# Side-chain chemistry at a minibinder interface with an archaeal PepSY domain

A protein surface that mixes carboxylates with exposed nonpolar side chains poses two demands at once: a partner has to cover the hydrophobic patches while compensating any charged groups that it removes from water. The target here, a PepSY domain-containing protein from Archaea, presented such a surface across its strands and neighbouring helices.

Target sequence: MPKLNVKDVSLIVREYFDEIKKSKFIFDIISVELEEDEEVWSVECEITNVFEEEPRQYEIMVDDETGDILNVCETTI

Starting minibinder, 68 residues: GRSIAEEKYGMSAEELLRELRRNGMPDVSYEEALLLFVPDPGSEEARRERRRLAKRVHRVLAAARAAA

Predicted starting complex, target first:
């Protein structure tokens, strides 16, 4: 059974971006999916920096057991 | 853009490989380490392997940092 839910994971990812971004941004979740076999959450999201106006998309992996950010990948769409 | 490992760990693929081999993953290959640096692994199997690898790498480096 998963230890986290979608709300927990969404907040973890938001807080990650709050720590690394120095300016205001818009945070949009595209998808949140648990990969049960690996016990890893895969989160797709879009970040729009209000000062730079270039949206970027990311895939974030979150450990279901610890809530730790495991990987961050900028995706291209 | 910077690779995944460079953003998270501040290391190149070669530096990461050395750190992993010194800290509990002596058999990790360069091709395995590259899974963390490519934007798209290209297959579902490779994506599953990357998830497992990311988990192991995170644990190994976190443990190494705590021991130092």
């Amino acid at each position: 059974m998963p230890k986290l839910n979608v709300k927990d994971v969404s907040l973890i990812v938001r807080e990650y971006f709050d720590e690394i971004k120095k300016s205001k941004f818009i945070f949009d979740i595209i998808s949140v999916e648990l990969e049960e076999d690996e016990e890893v959450w895969s989160v797709e999201c879009e970040i729009t920096n209000v000062f730079e106006e270039e949206p970027r998309q990311y895939e974030i992996m979150v450990d279901d057991e610890t809530g730790d950010i495991l990987n961050v990948c900028e995706t291209t769409i | 853009g910077r690779s995944i490992a460079e953003e998270k760990y501040g290391m190149s693929a070669e530096e990461l490989l050395r750190e992993l081999r010194r800290n509990g993953m002596p058999d990790v290959s360069y091709e395995e380490a590259l899974l963390l640096f490519v934007p798209d692994p290209g297959s579902e199997e490779a994506r599953r392997e990357r998830r497992r690898l990311a988990k192991r790498v995170h644990r190994v480096l976190a443990a190494a940092r705590a021991a130092a």

All structures and outcomes below were predicted by computation, with no affinity measurements to support them. A script chose the substitutions, and each variant was built on the best design so far and compared with it. Substitutions always refer to the binder and were carried forward only where stated.

## The central strands and their acidic border

R50Q removed a charge from binder helix 4, where Arg50 lay against target Met61. The substitution was predicted to be tolerated. Gln50 still touched that methionine, and binder Pro39 gained contact with target Cys73, suggesting that packing here did not require an arginine.

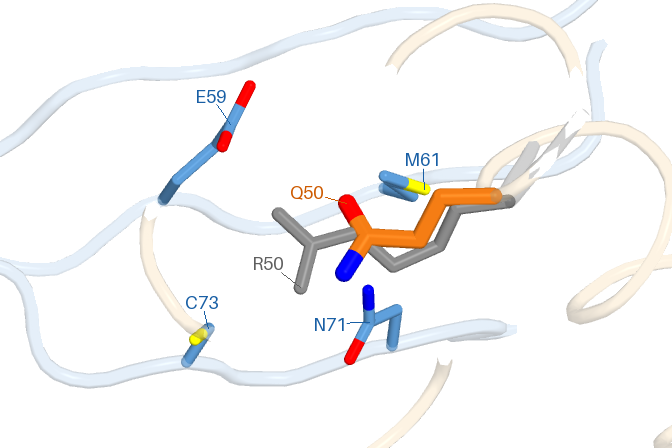
R50Q beside target Glu59, Met61, Asn71 and Cys73, with the old side chain gray, the new one orange and target residues blue. Throughout, dashed lines are the polar contacts of just the one model drawn; only those that persist from model to model count as bonds in the text.

I4L and R52N were tried together. Ile4, in binder helix 1, had rested on target Val72, while Arg52 formed a salt bridge with target Glu38. The ranking hardly moved. Leu4 preserved the valine contact and Asn52 only grazed the glutamate, so that salt bridge appeared dispensable in this pairing.

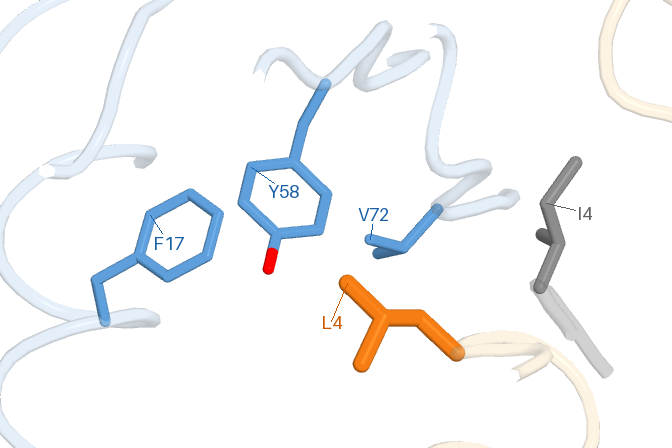
I4L near target Phe17, Tyr58 and Val72, with the old binder laid onto the new pose.

R50V put a short, branched side chain in place of the arginine on target Met61. The modelled interaction was essentially unchanged. Valine maintained the contact, as glutamine had, although binder Glu44 came near the like-charged target Glu35. Modest packing seemed sufficient at position 50.

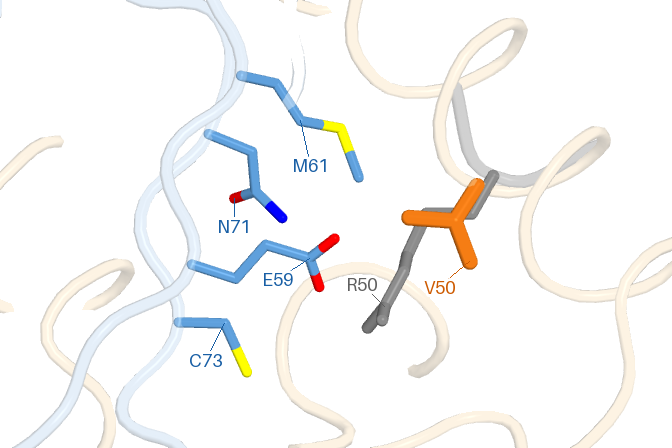
R50V among target Glu59, Met61, Asn71 and Cys73.

K8Y and R50Y introduced aromatic rings. Lys8 had hydrogen-bonded to the backbone of target Ile69 and touched target Leu70, while Arg50 covered target Met61. This variant ranked worse. The model could not place it reliably. Loss of the lysine's hydrogen bond or crowding by either ring could have been responsible.

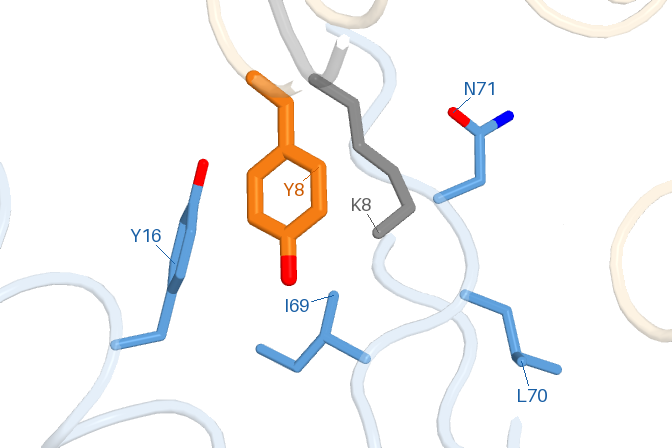
K8Y with target Tyr16, Ile69, Leu70 and Asn71.

P39R altered a loop proline that skimmed target Cys73 and Glu74. It came with R51F, replacing an arginine that bridged to target Glu35 and Glu38 and lay on Met61. The pair was predicted to be tolerated, without advantage. Arg39 hydrogen-bonded to the target backbone at Thr75 and Thr76, and Phe51 spread over target Glu35, Glu38, Val40, Ser42 and Met61. Binder Arg47 took up a salt bridge with target Glu35, while binder Arg59 lost one with target Glu65. The gains may have balanced the losses.

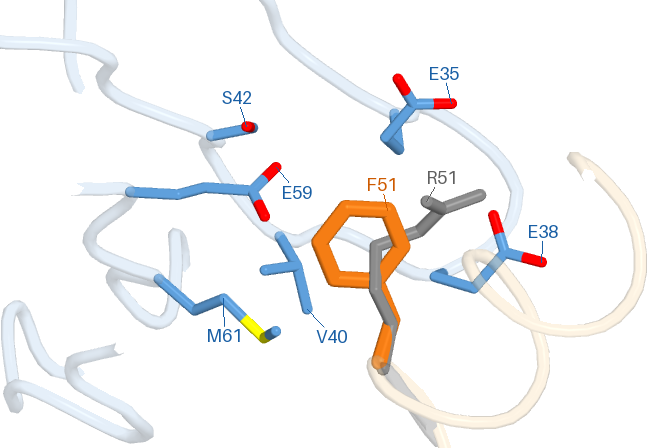
R51F among target Glu35, Glu38, Val40, Ser42, Glu59 and Met61.

A54K and H58K added lysines to helix 4. Ala54 had only brushed target Met61, Leu70 and Asn71, whereas His58 hydrogen-bonded to target Asp68 and leaned on Leu70. By the model, the variant was less likely to bind. No dependable pose emerged to explain why, but extra positive charge was evidently not enough to suit this acidic surface.

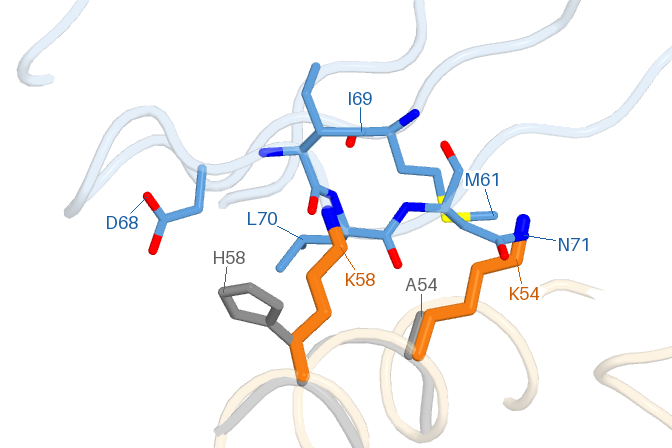
H58K and A54K near target Met61, Asp68, Leu70 and Asn71, with the variant laid onto the earlier pose.

H58K was next combined with R51H, changing both the histidine on target Asp68 and the arginine paired with target Glu35 and Glu38. The combination was predicted to diminish binding, and its placement was uncertain. Histidine, being shorter and mostly neutral, probably replaced the arginine poorly, although H58K had now appeared in both of these weaker variants.

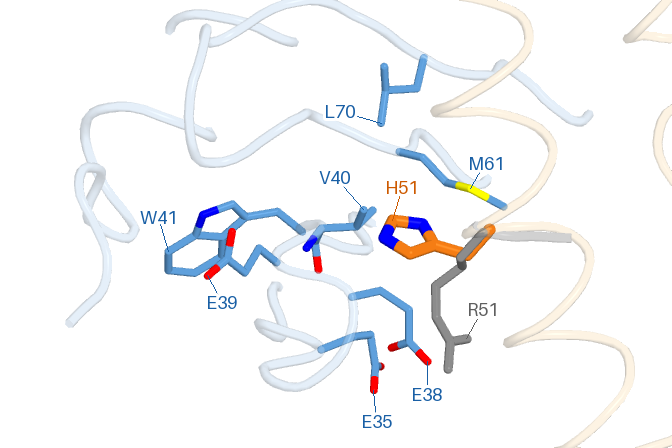
R51H near target Glu35, Glu38, Val40 and Met61, with the variant laid onto the earlier pose.

## The binder loop and the basic face of helix 4

V38P changed a loop valine that scarcely reached target Cys73. The modelled interaction got stronger, and the variant became the best design so far. Pro38 packed against the cysteine, perhaps because its ring held the loop in a suitable shape. The gain came despite like charges approaching: binder Arg2 near target Arg56, and binder Asp40 near target Glu59.

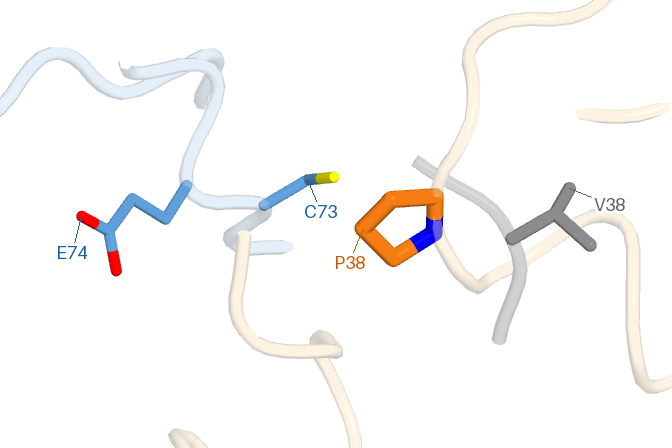
V38P beside target Cys73 and Glu74.

R48E reversed the charge of an arginine touching target Glu38, while R51K replaced the one that spanned target Glu35, Glu38, Val40 and Met61. Together they were predicted to be severely damaging, and no reliable pose was found. Glu48 may have been repelled by the acidic cluster, and lysine lacks the broad hydrogen-bonding group of arginine; the two effects were not separated.

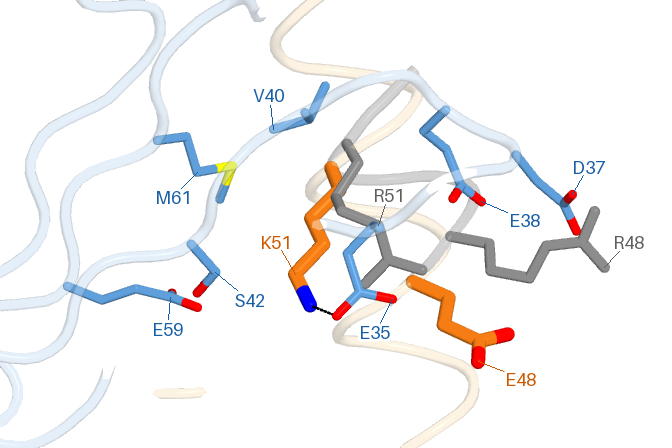
R51K and R48E with target Glu35, Asp37, Glu38, Val40 and Met61.

R51N removed the same bridging arginine, and K55I replaced a lysine that hydrogen-bonded to the backbone of target Glu38 while lying across Val40 and Leu70. The variant ranked far worse and could not be positioned with confidence. Neither new side chain offered a long hydrocarbon stem with a positive tip, a combination that probably suited this mixed surface.

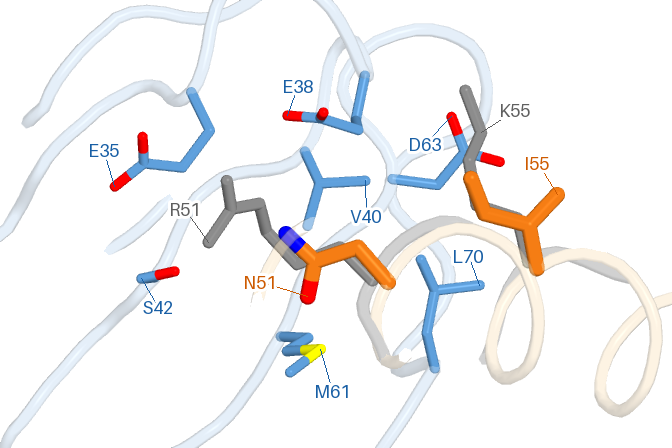
R51N and K55I near target Glu35, Glu38, Val40 and Leu70, with the variant laid onto the earlier pose.

## The hydrophobic pocket and target Asp68

I4M changed the isoleucine then touching target Asn71 and Val72, and A62K lengthened a residue with no consistent target contact. The pair was predicted to boost binding greatly, and both were carried forward. Met4 reached a pocket formed by target Phe17, Ile20, Tyr58 and Val72, while Lys62 formed a salt bridge with target Asp68. Binder Tyr9 also gained a hydrogen bond to target Asn71, and both like-charge approaches disappeared. Hydrophobic burial and better electrostatics could each have contributed.

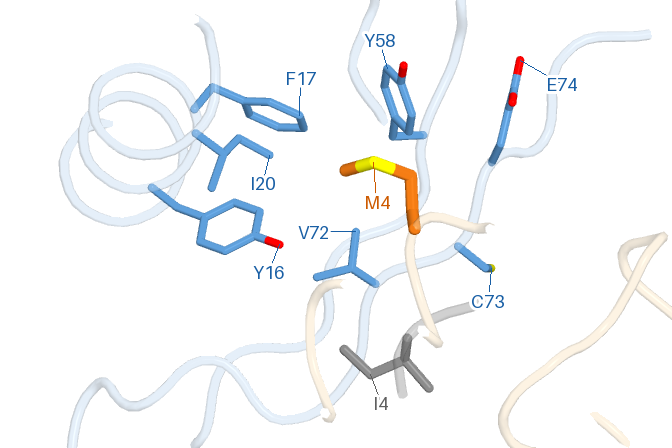
I4M among target Phe17, Ile20, Tyr58 and Val72, with the old binder laid onto the new pose.

A5L enlarged an alanine at the edge of target Val72, and H58Y enlarged the ring on target Asp68 and Leu70. The modelled interaction became much weaker. Tyr58 kept the histidine's partners, and Leu5 barely reached target Asn71, but the binder shifted: its Met4 lost target Tyr58, and its Lys8 lost target Ile69. Added bulk at either site may have displaced helix 1.

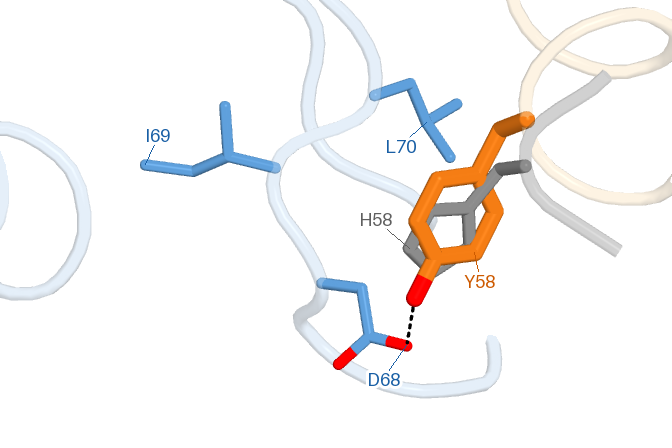
H58Y beside target Asp68, Ile69 and Leu70.

M4I, made alone, replaced the methionine contacting target Phe17, Ile20, Tyr58 and Val72. It ranked worse. Ile4 retained the other pocket contacts but lost the phenylalanine, suggesting that methionine's reach was useful in this particular background.

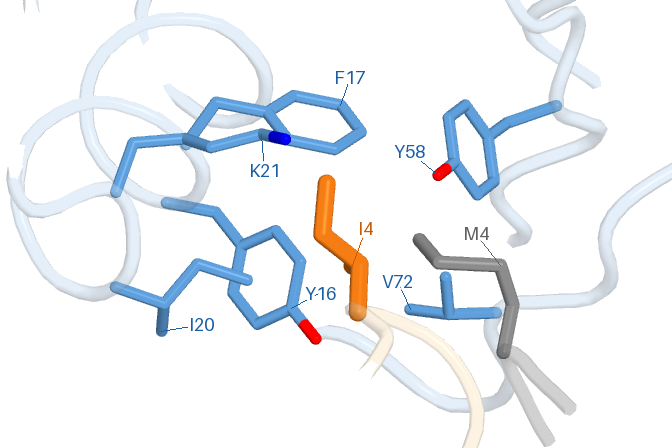
M4I near target Phe17, Ile20, Tyr58 and Val72, with the old binder laid onto the new pose.

## The acidic cluster around target Glu38

R48Y and R52L removed arginines that both formed salt bridges with target Glu38, with Arg48 also reaching target Asp37. The change was predicted to be damaging. Both new side chains touched the glutamate but could not balance its charge, a likely cause of the decline. Binder Lys55 also lost its bonds to target Asp63 and the Glu39 backbone.

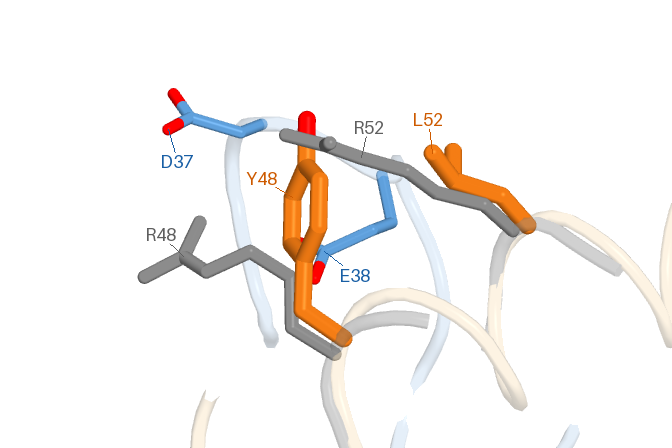
R48Y and R52L beside target Asp37 and Glu38.

R51N and K55N shortened the arginine paired with target Glu35 and Glu38 and the lysine bonded to target Asp63 and the Glu38 and Glu39 backbone. The model judged this variant far less likely to bind and gave no trustworthy pose. Polar amides apparently could not supply the reach and charge of the original pair.

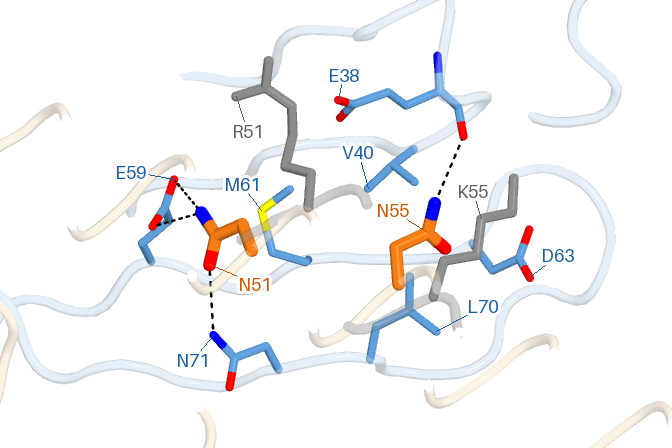
R51N and K55N with target Glu38, Val40, Met61, Asp63 and Leu70.

## Across the sheet from target Glu59 to the pocket

G1S and D40N changed the binder's amino terminus and a loop aspartate, neither in steady contact with the target. The substitutions were predicted to be advantageous, and both entered the best design so far. Ser1 made no lasting contact, and Asn40 only skirted target Glu59, Cys73, Glu74 and Thr75. These contacts explained little, although removing a negative charge near the glutamates may have helped.

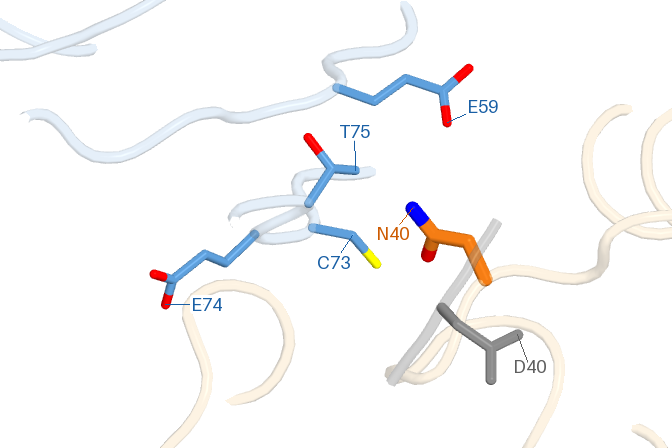
D40N near target Glu59, Cys73, Glu74 and Thr75.

R51H and A54H replaced the arginine bridging target Glu35 and Glu38 and the alanine just above target Met61, Leu70 and Asn71. The ranking fell sharply. His51 lay against target Glu35, Val40 and Met61 without salt bridges, and His54 met target Met61 and Asn71. Binder Arg47 paired with target Glu35, but binder Met4 lost target Tyr58 and Val72. The changes in helix 4 thus seemed to disturb the pocket as well.

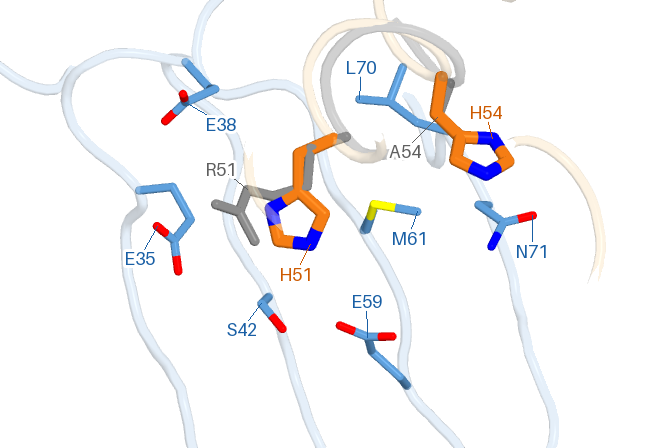
R51H and A54H among target Glu35, Glu38, Met61, Leu70 and Asn71.

A54F placed a larger ring at that lightly contacting alanine, while K55N removed a lysine then bonded to target Glu39 and the Glu38 backbone and resting on Val40 and Leu70. Predicted binding was greatly diminished. With no reliable pose, crowding at position 54 and loss of the lysine remained equally plausible explanations.

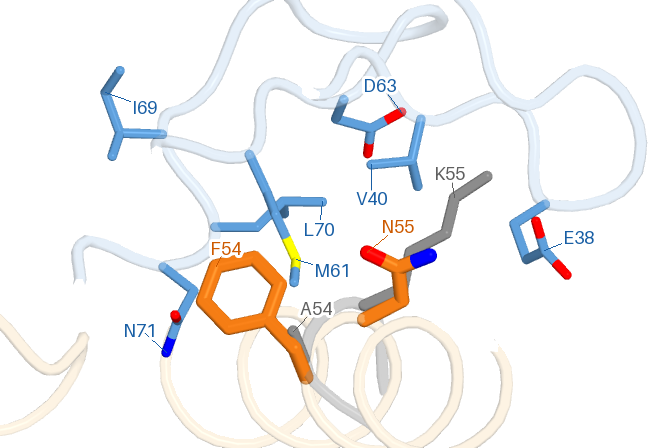
K55N and A54F near target Glu38, Val40, Met61 and Leu70, with the variant laid onto the earlier pose.

M4I and K62A restored two starting residues. Met4 now touched target Ile20, Tyr58 and Val72, and Lys62 paired with target Asp68. The modelled interaction strengthened, and both substitutions were kept. Although the salt bridge vanished, Ile4 added target Phe17 and Cys73 to the pocket contacts, and binder Asn40 hydrogen-bonded to target Glu59. Isoleucine had earlier ranked below methionine, so its fit probably depended on the residue at position 62 or on the intervening G1S and D40N.

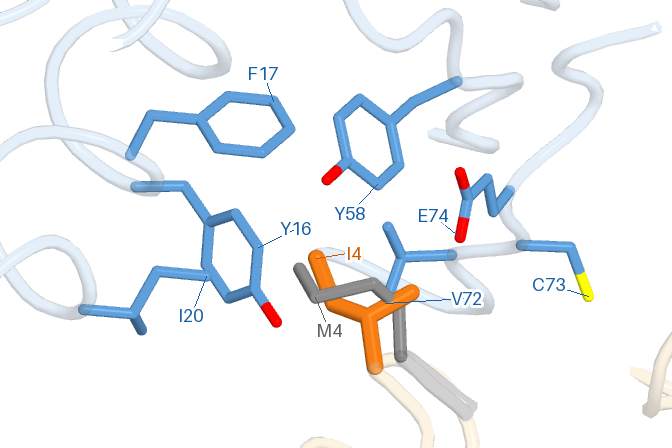
M4I among target Phe17, Ile20, Tyr58, Val72 and Cys73.

## The interface as a whole

This last variant was the best overall. It had a confidently predicted interface and ranked far better than the starting design, from which it differed only by G1S, V38P and D40N.

Final sequence: SRSIAEEKYGMSAEELLRELRRNGMPDVSYEEALLLFPPNPGSEEARRERRRLAKRVHRVLAAARAAA

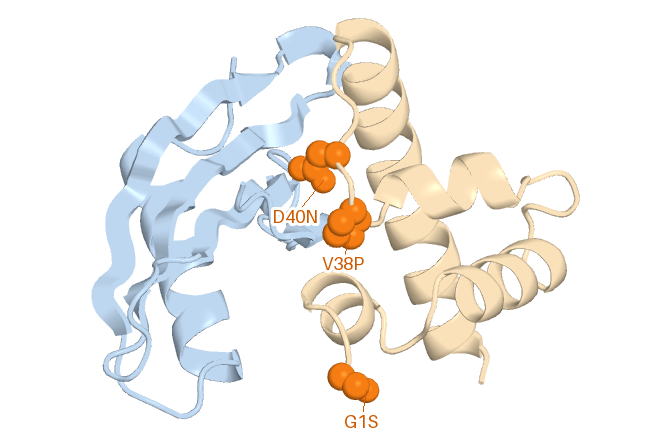
The final complex, with the target pale blue, the binder pale orange and side chains that differ from the start shown as orange spheres.

The predictions favored long, basic side chains on binder helix 4. Arg51 paired with target Glu35 and Glu38 while covering Val40 and Met61, and Lys55 joined the target's Glu38 backbone and Asp63. Every variant lacking Lys55 ranked far worse, and losing Arg51 was tolerated only with phenylalanine accompanied by P39R, although neither position was changed alone. Binder His58 was favored over target Asp68 and Leu70, whereas position 50 accepted glutamine or valine.

On helix 1, the model favored a hydrophobic residue at position 4 that reached target Phe17, Ile20, Tyr58 and Val72, with isoleucine or methionine preferred according to context. Binder Lys8 and Tyr9 supplied hydrogen bonds along target Ile69 to Asn71. In the binder loop, the preferred residues were Pro38 against target Cys73 and neutral Asn40, introduced together with Ser1, near target Glu59.

The paired substitutions argued against stripping positive charge from around target Glu38, enlarging binder Ala5 or Ala54, replacing His58 with lysine or tyrosine, and placing tyrosines at both positions 8 and 50. Charge was favored where it met specific partners, and an additional salt bridge from position 62 was not needed for the best predicted binding.